Side-chain swaps in a minibinder against a bacterial response regulator

The target is a bacterial response regulator, or possibly one domain of it: MGRLALDDGARKVLVVDDDADWREFLRVSLEDLGYETTEAADGQEALDSLKRGERFGVMLLDLNMPGMSGLEVVEKLPRAATTPRIVFLTSAAAQDVGSALMSGPHYYLPKGASRDQLSLLLQSLGV

The starting minibinder has 69 residues: SLAEAVRRNRELAERNEREYAEALALAEREHGPEATPFDLEPEDREAFYRRKVEFVEGFLGIYDEVAAQ

The site on the target spans a helix carrying Leu101 and Met102, a loop from Gly104 to His106, a strand from Tyr107 to Pro110, and another helix carrying Leu120 and Ser124. The binder covers it with two helices and a connecting loop. Nothing here is measured, as both the structures and the effects on binding are computed predictions. Each design is made from the best so far, called the parent sequence, and compared with it.

Q: How does N16R look for binding?

A: Poor; predicted binding deteriorates sharply. Asn16, in the binder's first helix, hydrogen bonds to the backbone of target His106. With arginine there, the binder cannot be placed reliably on the target, so there are no new contacts to read. Perhaps a short amide fits beside this loop more easily than a long, charged side chain.

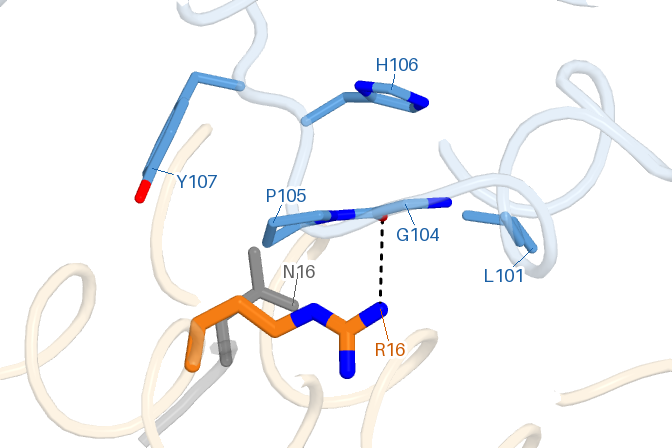
N16R beside target Pro105, His106 and Tyr107, with the old side chain gray, the new one orange and target residues blue. Throughout, dashed lines are the polar contacts of just the one model drawn; the text counts only contacts that most of the models share.

Q: Can we check whether K52Q gives the target a stronger partner than the parent sequence?

A: The prediction is an equivalent partner. Lys52, in the binder's second helix, rests against target Leu101, and glutamine does too. The binder's Asn16 loses its hydrogen bond and Glu17 its contact with target Pro105, at no evident cost. The swap is not kept.

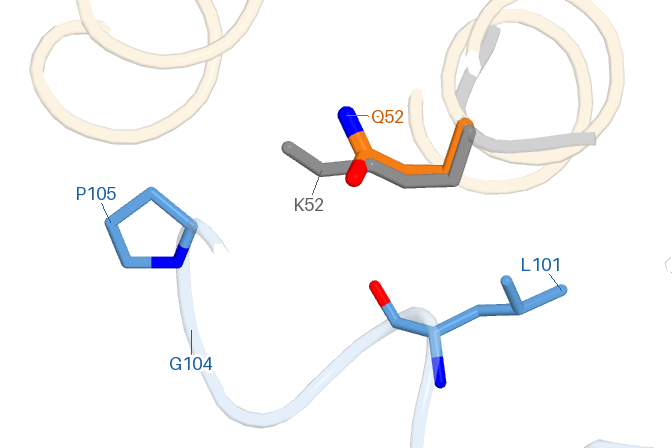
K52Q with target Leu101, Gly104 and Pro105.

Q: Does E17D give this binder better affinity than the parent sequence has?

A: No, poorer predicted affinity. Glu17, in the binder's first helix, forms a salt bridge with target Arg85, lies against Pro105 and Tyr107, and hydrogen bonds to Tyr107. Aspartate keeps the charge but is one carbon shorter, and it loses the salt bridge and the packing against Tyr107. Reach appears to matter here.

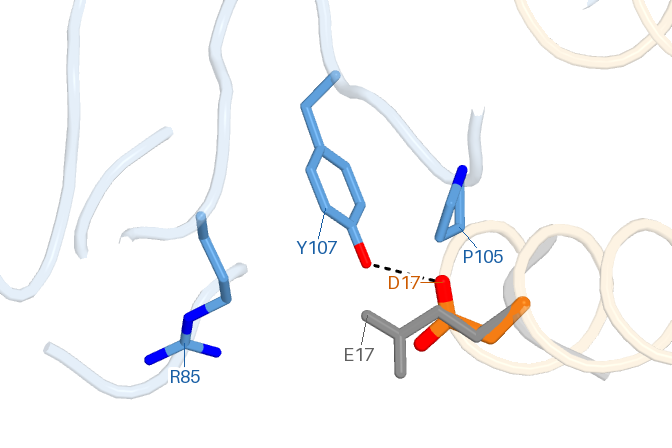
E17D with target Arg85, Pro105 and Tyr107.

Q: Does the R45Y+V66Y design retain less affinity than the parent sequence?

A: No, it is predicted to retain about the same. Both swaps sit in the binder's second helix. Tyr45 meets target Met102 as arginine does, and Tyr66 leans on target Asp116 and Leu120, which valine only grazes. Elsewhere, new hydrogen bonds to the target backbone may be offset by lost contacts with target Tyr107 and Tyr108. The parent sequence stays.

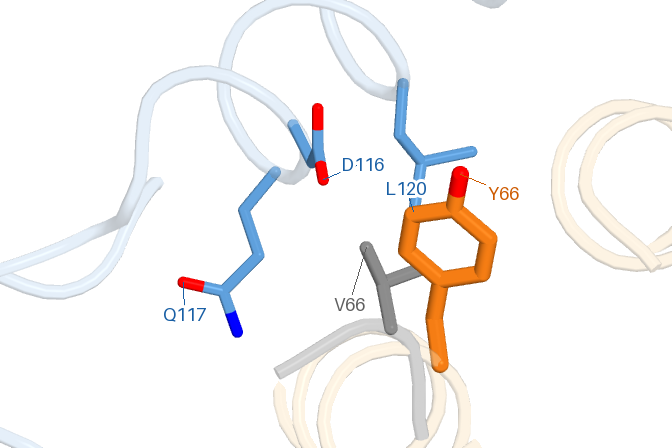
V66Y with target Asp116, Gln117 and Leu120.

Q: How does Y20F look for binding?

A: Unremarkable, with predicted binding essentially unchanged. At position 20 of the binder's first helix, either ring lies across target Ser103, Gly104 and Pro105. The ring seems to supply the contact with little help from the hydroxyl. Tyrosine stays.

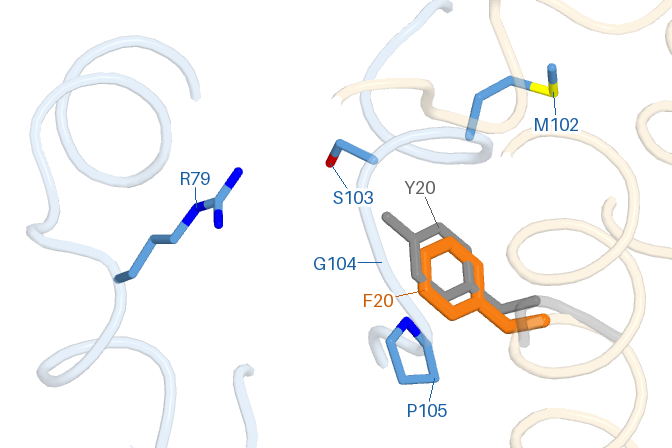
Y20F with target Ser103, Gly104 and Pro105.

Q: Would V6T give the target a stronger partner than the parent sequence?

A: No, an equivalent one is expected. Val6, early in the binder's first helix, touches target Leu120 and Gln123. Threonine has nearly the same branched shape and keeps both contacts, which probably explains why it is tolerated. It is not carried forward.

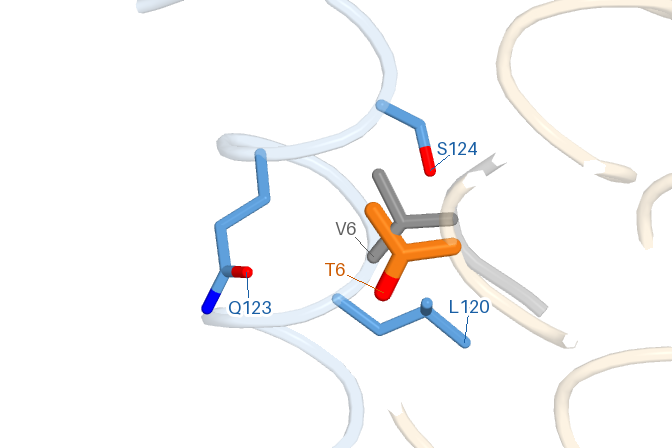
V6T with target Leu120, Gln123 and Ser124.

Q: Does E17K+F38I give this binder better affinity?

A: No, far poorer predicted affinity, and no dependable bound arrangement emerges. Lysine puts a positive charge where the binder's Glu17 pairs with target Arg85. Isoleucine removes the ring that the binder's loop lays on target Ser99, Met102 and Ser103. Either repulsion or lost packing could hurt, and this design cannot separate them.

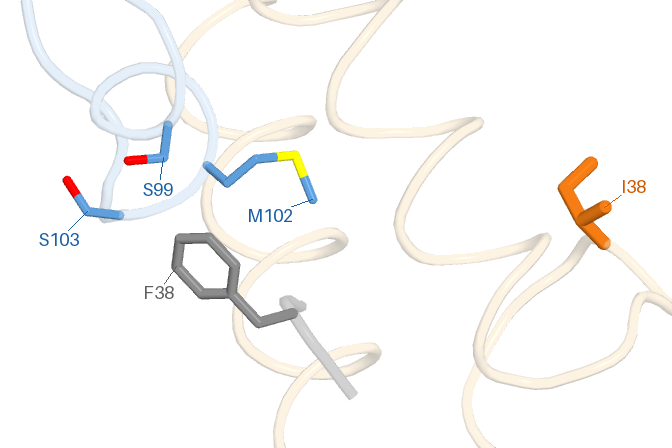
F38I, with the variant laid onto the parent's pose, beside target Ser99, Met102 and Ser103.

Q: Does the E17W+Y20V design retain less affinity than the parent sequence?

A: Yes, far less by prediction, and again the binder's placement is too uncertain to show contacts. In the parent, both first-helix positions meet the target around Pro105. Tryptophan replaces an acid with a bulky neutral ring, while valine offers the target loop much less surface than tyrosine. Either swap, or both, could be responsible.

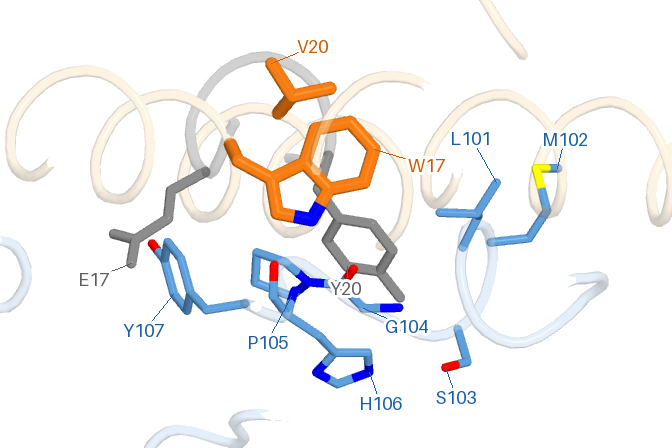
E17W+Y20V, laid onto the parent's pose, beside the target stretch from Leu101 to Tyr107.

Q: How does L24Q+Y63W look for binding?

A: Unremarkable; modelled binding stays about level. Binder position 24, in the first helix, makes no lasting contact with either side chain. Tyr63, in the second, sits among target Leu109, Pro110, Gln117, Leu120 and Leu121, with hydrogen bonds to Gln117 and the Tyr108 backbone. Tryptophan loses those bonds and the Pro110 contact. Its broad ring may compensate, as may a new bond from binder Tyr49 to the backbone of target Gln95. Neither swap is kept.

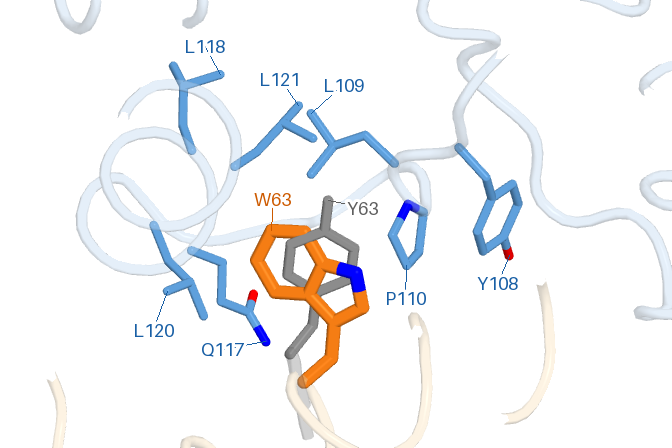
Y63W with target Tyr108, Leu109, Pro110, Gln117, Leu120 and Leu121.

Q: Can we check whether N9Y gives the target a stronger partner?

A: Yes, a stronger partner is predicted. Asn9, in the binder's first helix, touches only target Ser124, whereas tyrosine also reaches Leu120 and Leu121. Covering these leucines with a ring plausibly buries more hydrophobic surface. Binder Arg10 and Lys52 also gain hydrogen bonds to the backbone of target Ser124 and Gly104, respectively, although binder Phe55 and Phe59 give up some packing. N9Y joins the parent sequence.

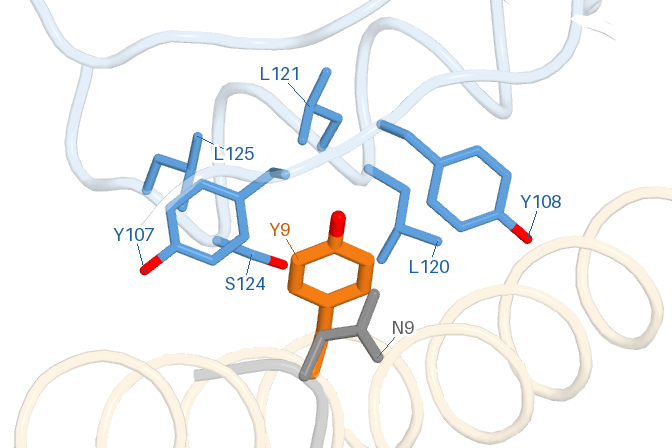
N9Y with target Leu120, Leu121 and Ser124.

Q: Does Y49F+Y63F give better affinity than this new parent sequence has?

A: No, far poorer computed affinity. Each swap strips a hydroxyl from the binder's second helix. In this parent, Tyr49 hydrogen bonds to the backbone of target Gln95, and Tyr63 to that of target Tyr108. The phenylalanines still touch the target, but both bonds disappear, as does these positions' packing against target Ser99, Tyr108 and Leu120. The polar tips may anchor the rings, though we cannot assign the loss to one position.

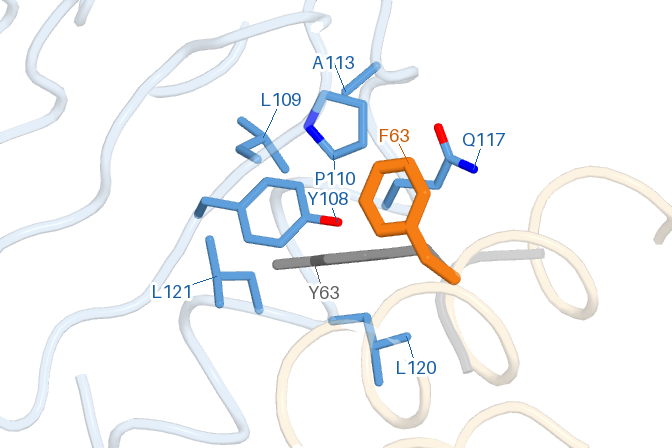
Y63F with target Tyr108, Leu109, Pro110, Ala113 and Gln117.

Q: Does the V6T+E17D design retain less affinity than the parent sequence?

A: Yes, it is expected to retain less. Binder Thr6 trades target Leu120 for Ser124, while Asp17 keeps the hydrogen bond to target Tyr107 but no longer nestles against that ring or Pro105. The earlier single swaps point to E17D as the likelier cause. Glu17 shows no salt bridge in this parent, so its packing may matter in its own right.

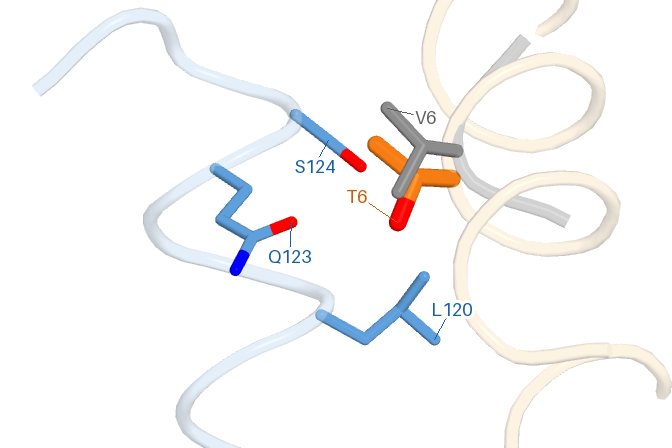
V6T beside target Leu120, Gln123 and Ser124.

Q: How does A3E+Y49W look for binding?

A: Promising: predicted binding improves. Position 3, in the binder's first helix, has no persistent target contact before or after. Trp49 preserves the bond to the backbone of target Gln95 and the contacts with Ser99 and Met102. It leaves Gly98, but adds packing against Gln95 and a hydrogen bond to Ser99. A larger ring that still donates a hydrogen bond seems to suit this target helix, though neither swap is tested alone. Both enter the parent sequence.

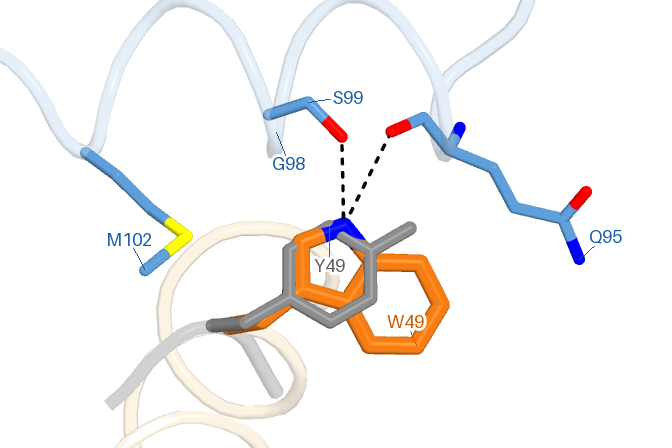
Y49W with target Gln95, Gly98, Ser99 and Met102.

Q: Would N16R give the target a stronger partner than the updated parent sequence?

A: No, a much weaker one is predicted. Binder Arg16 keeps the bond to the backbone of target His106 and also touches Pro105. Elsewhere, however, the binder loses the salt bridge from its Glu28 to target Arg79, the contact of its Phe38 with Ser103, and the bond from its Trp49 to Gln95. Accommodating arginine may shift the binder enough to disturb distant contacts.

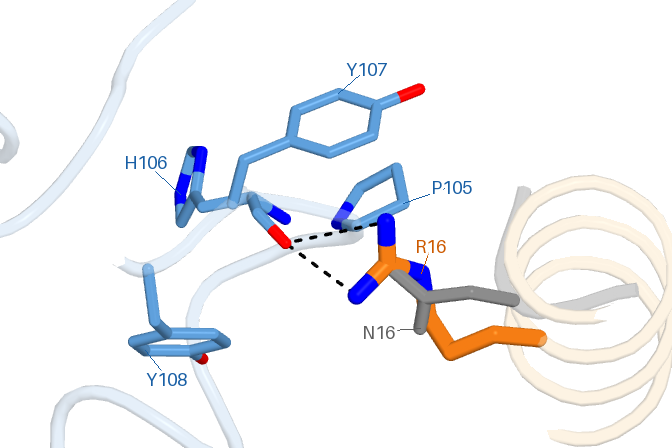
N16R with target Pro105, His106, Tyr107 and Tyr108.

Q: Does N16R+K52Q give this binder better affinity?

A: No, poorer modelled affinity. Binder Arg16 now bonds to the backbone of target Leu101 and Gly104 as well as His106, taking over partners held by the parent's Lys52. Gln52 merely touches Leu101. The same distant contacts of binder Glu28, Phe38 and Trp49 are lost, and the local bonds apparently cannot make up for them.

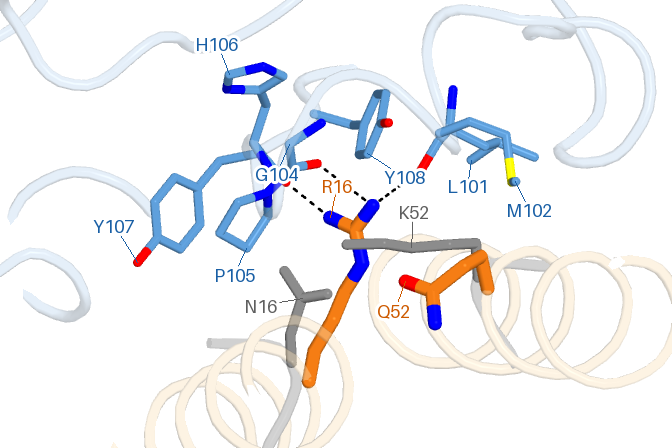
N16R+K52Q with target Leu101, Gly104, Pro105 and His106.

Q: Does the N16R+L60A design retain less affinity than the parent sequence?

A: Yes, far less in the prediction. Binder Arg16 again bonds to the backbone of target Leu101, Gly104 and His106, and again the links to target Arg79 and the Gln95 backbone break. In the binder's second helix, Ala60 keeps leucine's hydrogen bond to target Tyr108, since it comes from the main chain. N16R alone does comparable harm, so the cost of alanine remains unclear.

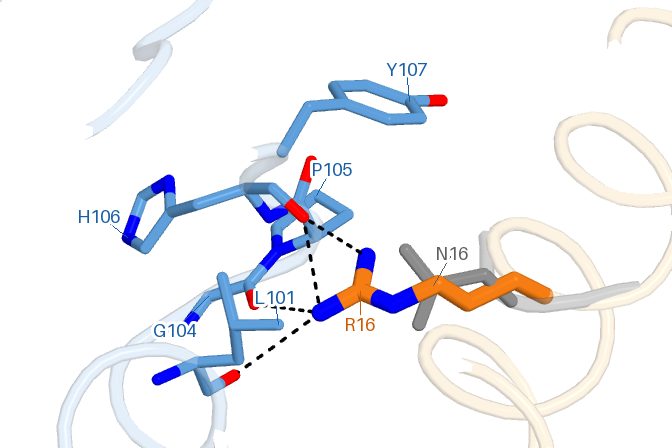
N16R with target Leu101, Gly104, Pro105 and His106.

Q: How does K52Q alone look for binding in this parent sequence?

A: Poor; predicted binding deteriorates. Binder Lys52 now lies along target Gly98, Leu101 and Met102 and hydrogen bonds to the backbone of Leu101 and Gly104. Glutamine keeps only the packing against Leu101, and binder Asn16 loses its bond to target His106. The same swap is neutral in the starting design, probably because lysine does less there.

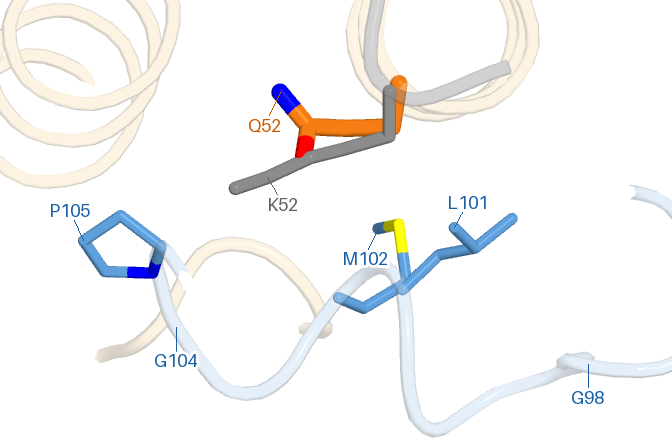
K52Q with target Gly98, Leu101, Met102 and Gly104.

The best design overall is A3E+N9Y+Y49W, predicted to bind far better than the start, with a confidently modelled interface: SLEEAVRRYRELAERNEREYAEALALAEREHGPEATPFDLEPEDREAFWRRKVEFVEGFLGIYDEVAAQ

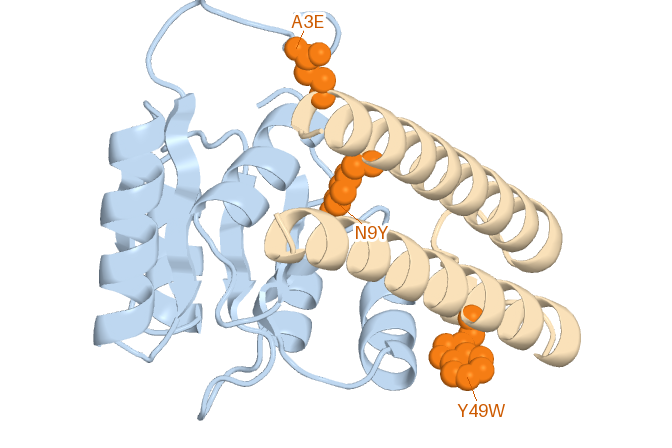
The whole final complex, with the target pale blue, the binder pale orange and the side chains of A3E+N9Y+Y49W as orange spheres.

What, then, does this target want from a binder? The predictions favor large aromatic side chains against both helices of the site. Tyrosine at binder position 9 covers target Leu120 and Leu121. Tryptophan at 49, whose gain comes together with A3E, meets target Gln95, Ser99 and Met102. Tyrosine at 63 spans the target's strand and the Leu120 helix, and tryptophan appears tolerable there.

Around the target's loop, the predictions favor side chains of a particular reach: a compact asparagine at binder position 16, glutamate at 17, a tyrosine or phenylalanine ring at 20, and lysine at 52 to reach the backbone. They argue against arginine at 16, even when it adds hydrogen bonds, against aspartate at 17, and against glutamine at 52 once lysine is fully engaged. They also disfavor E17K+F38I, E17W+Y20V, and removing the hydrogen-bond donors at 49 and 63 together.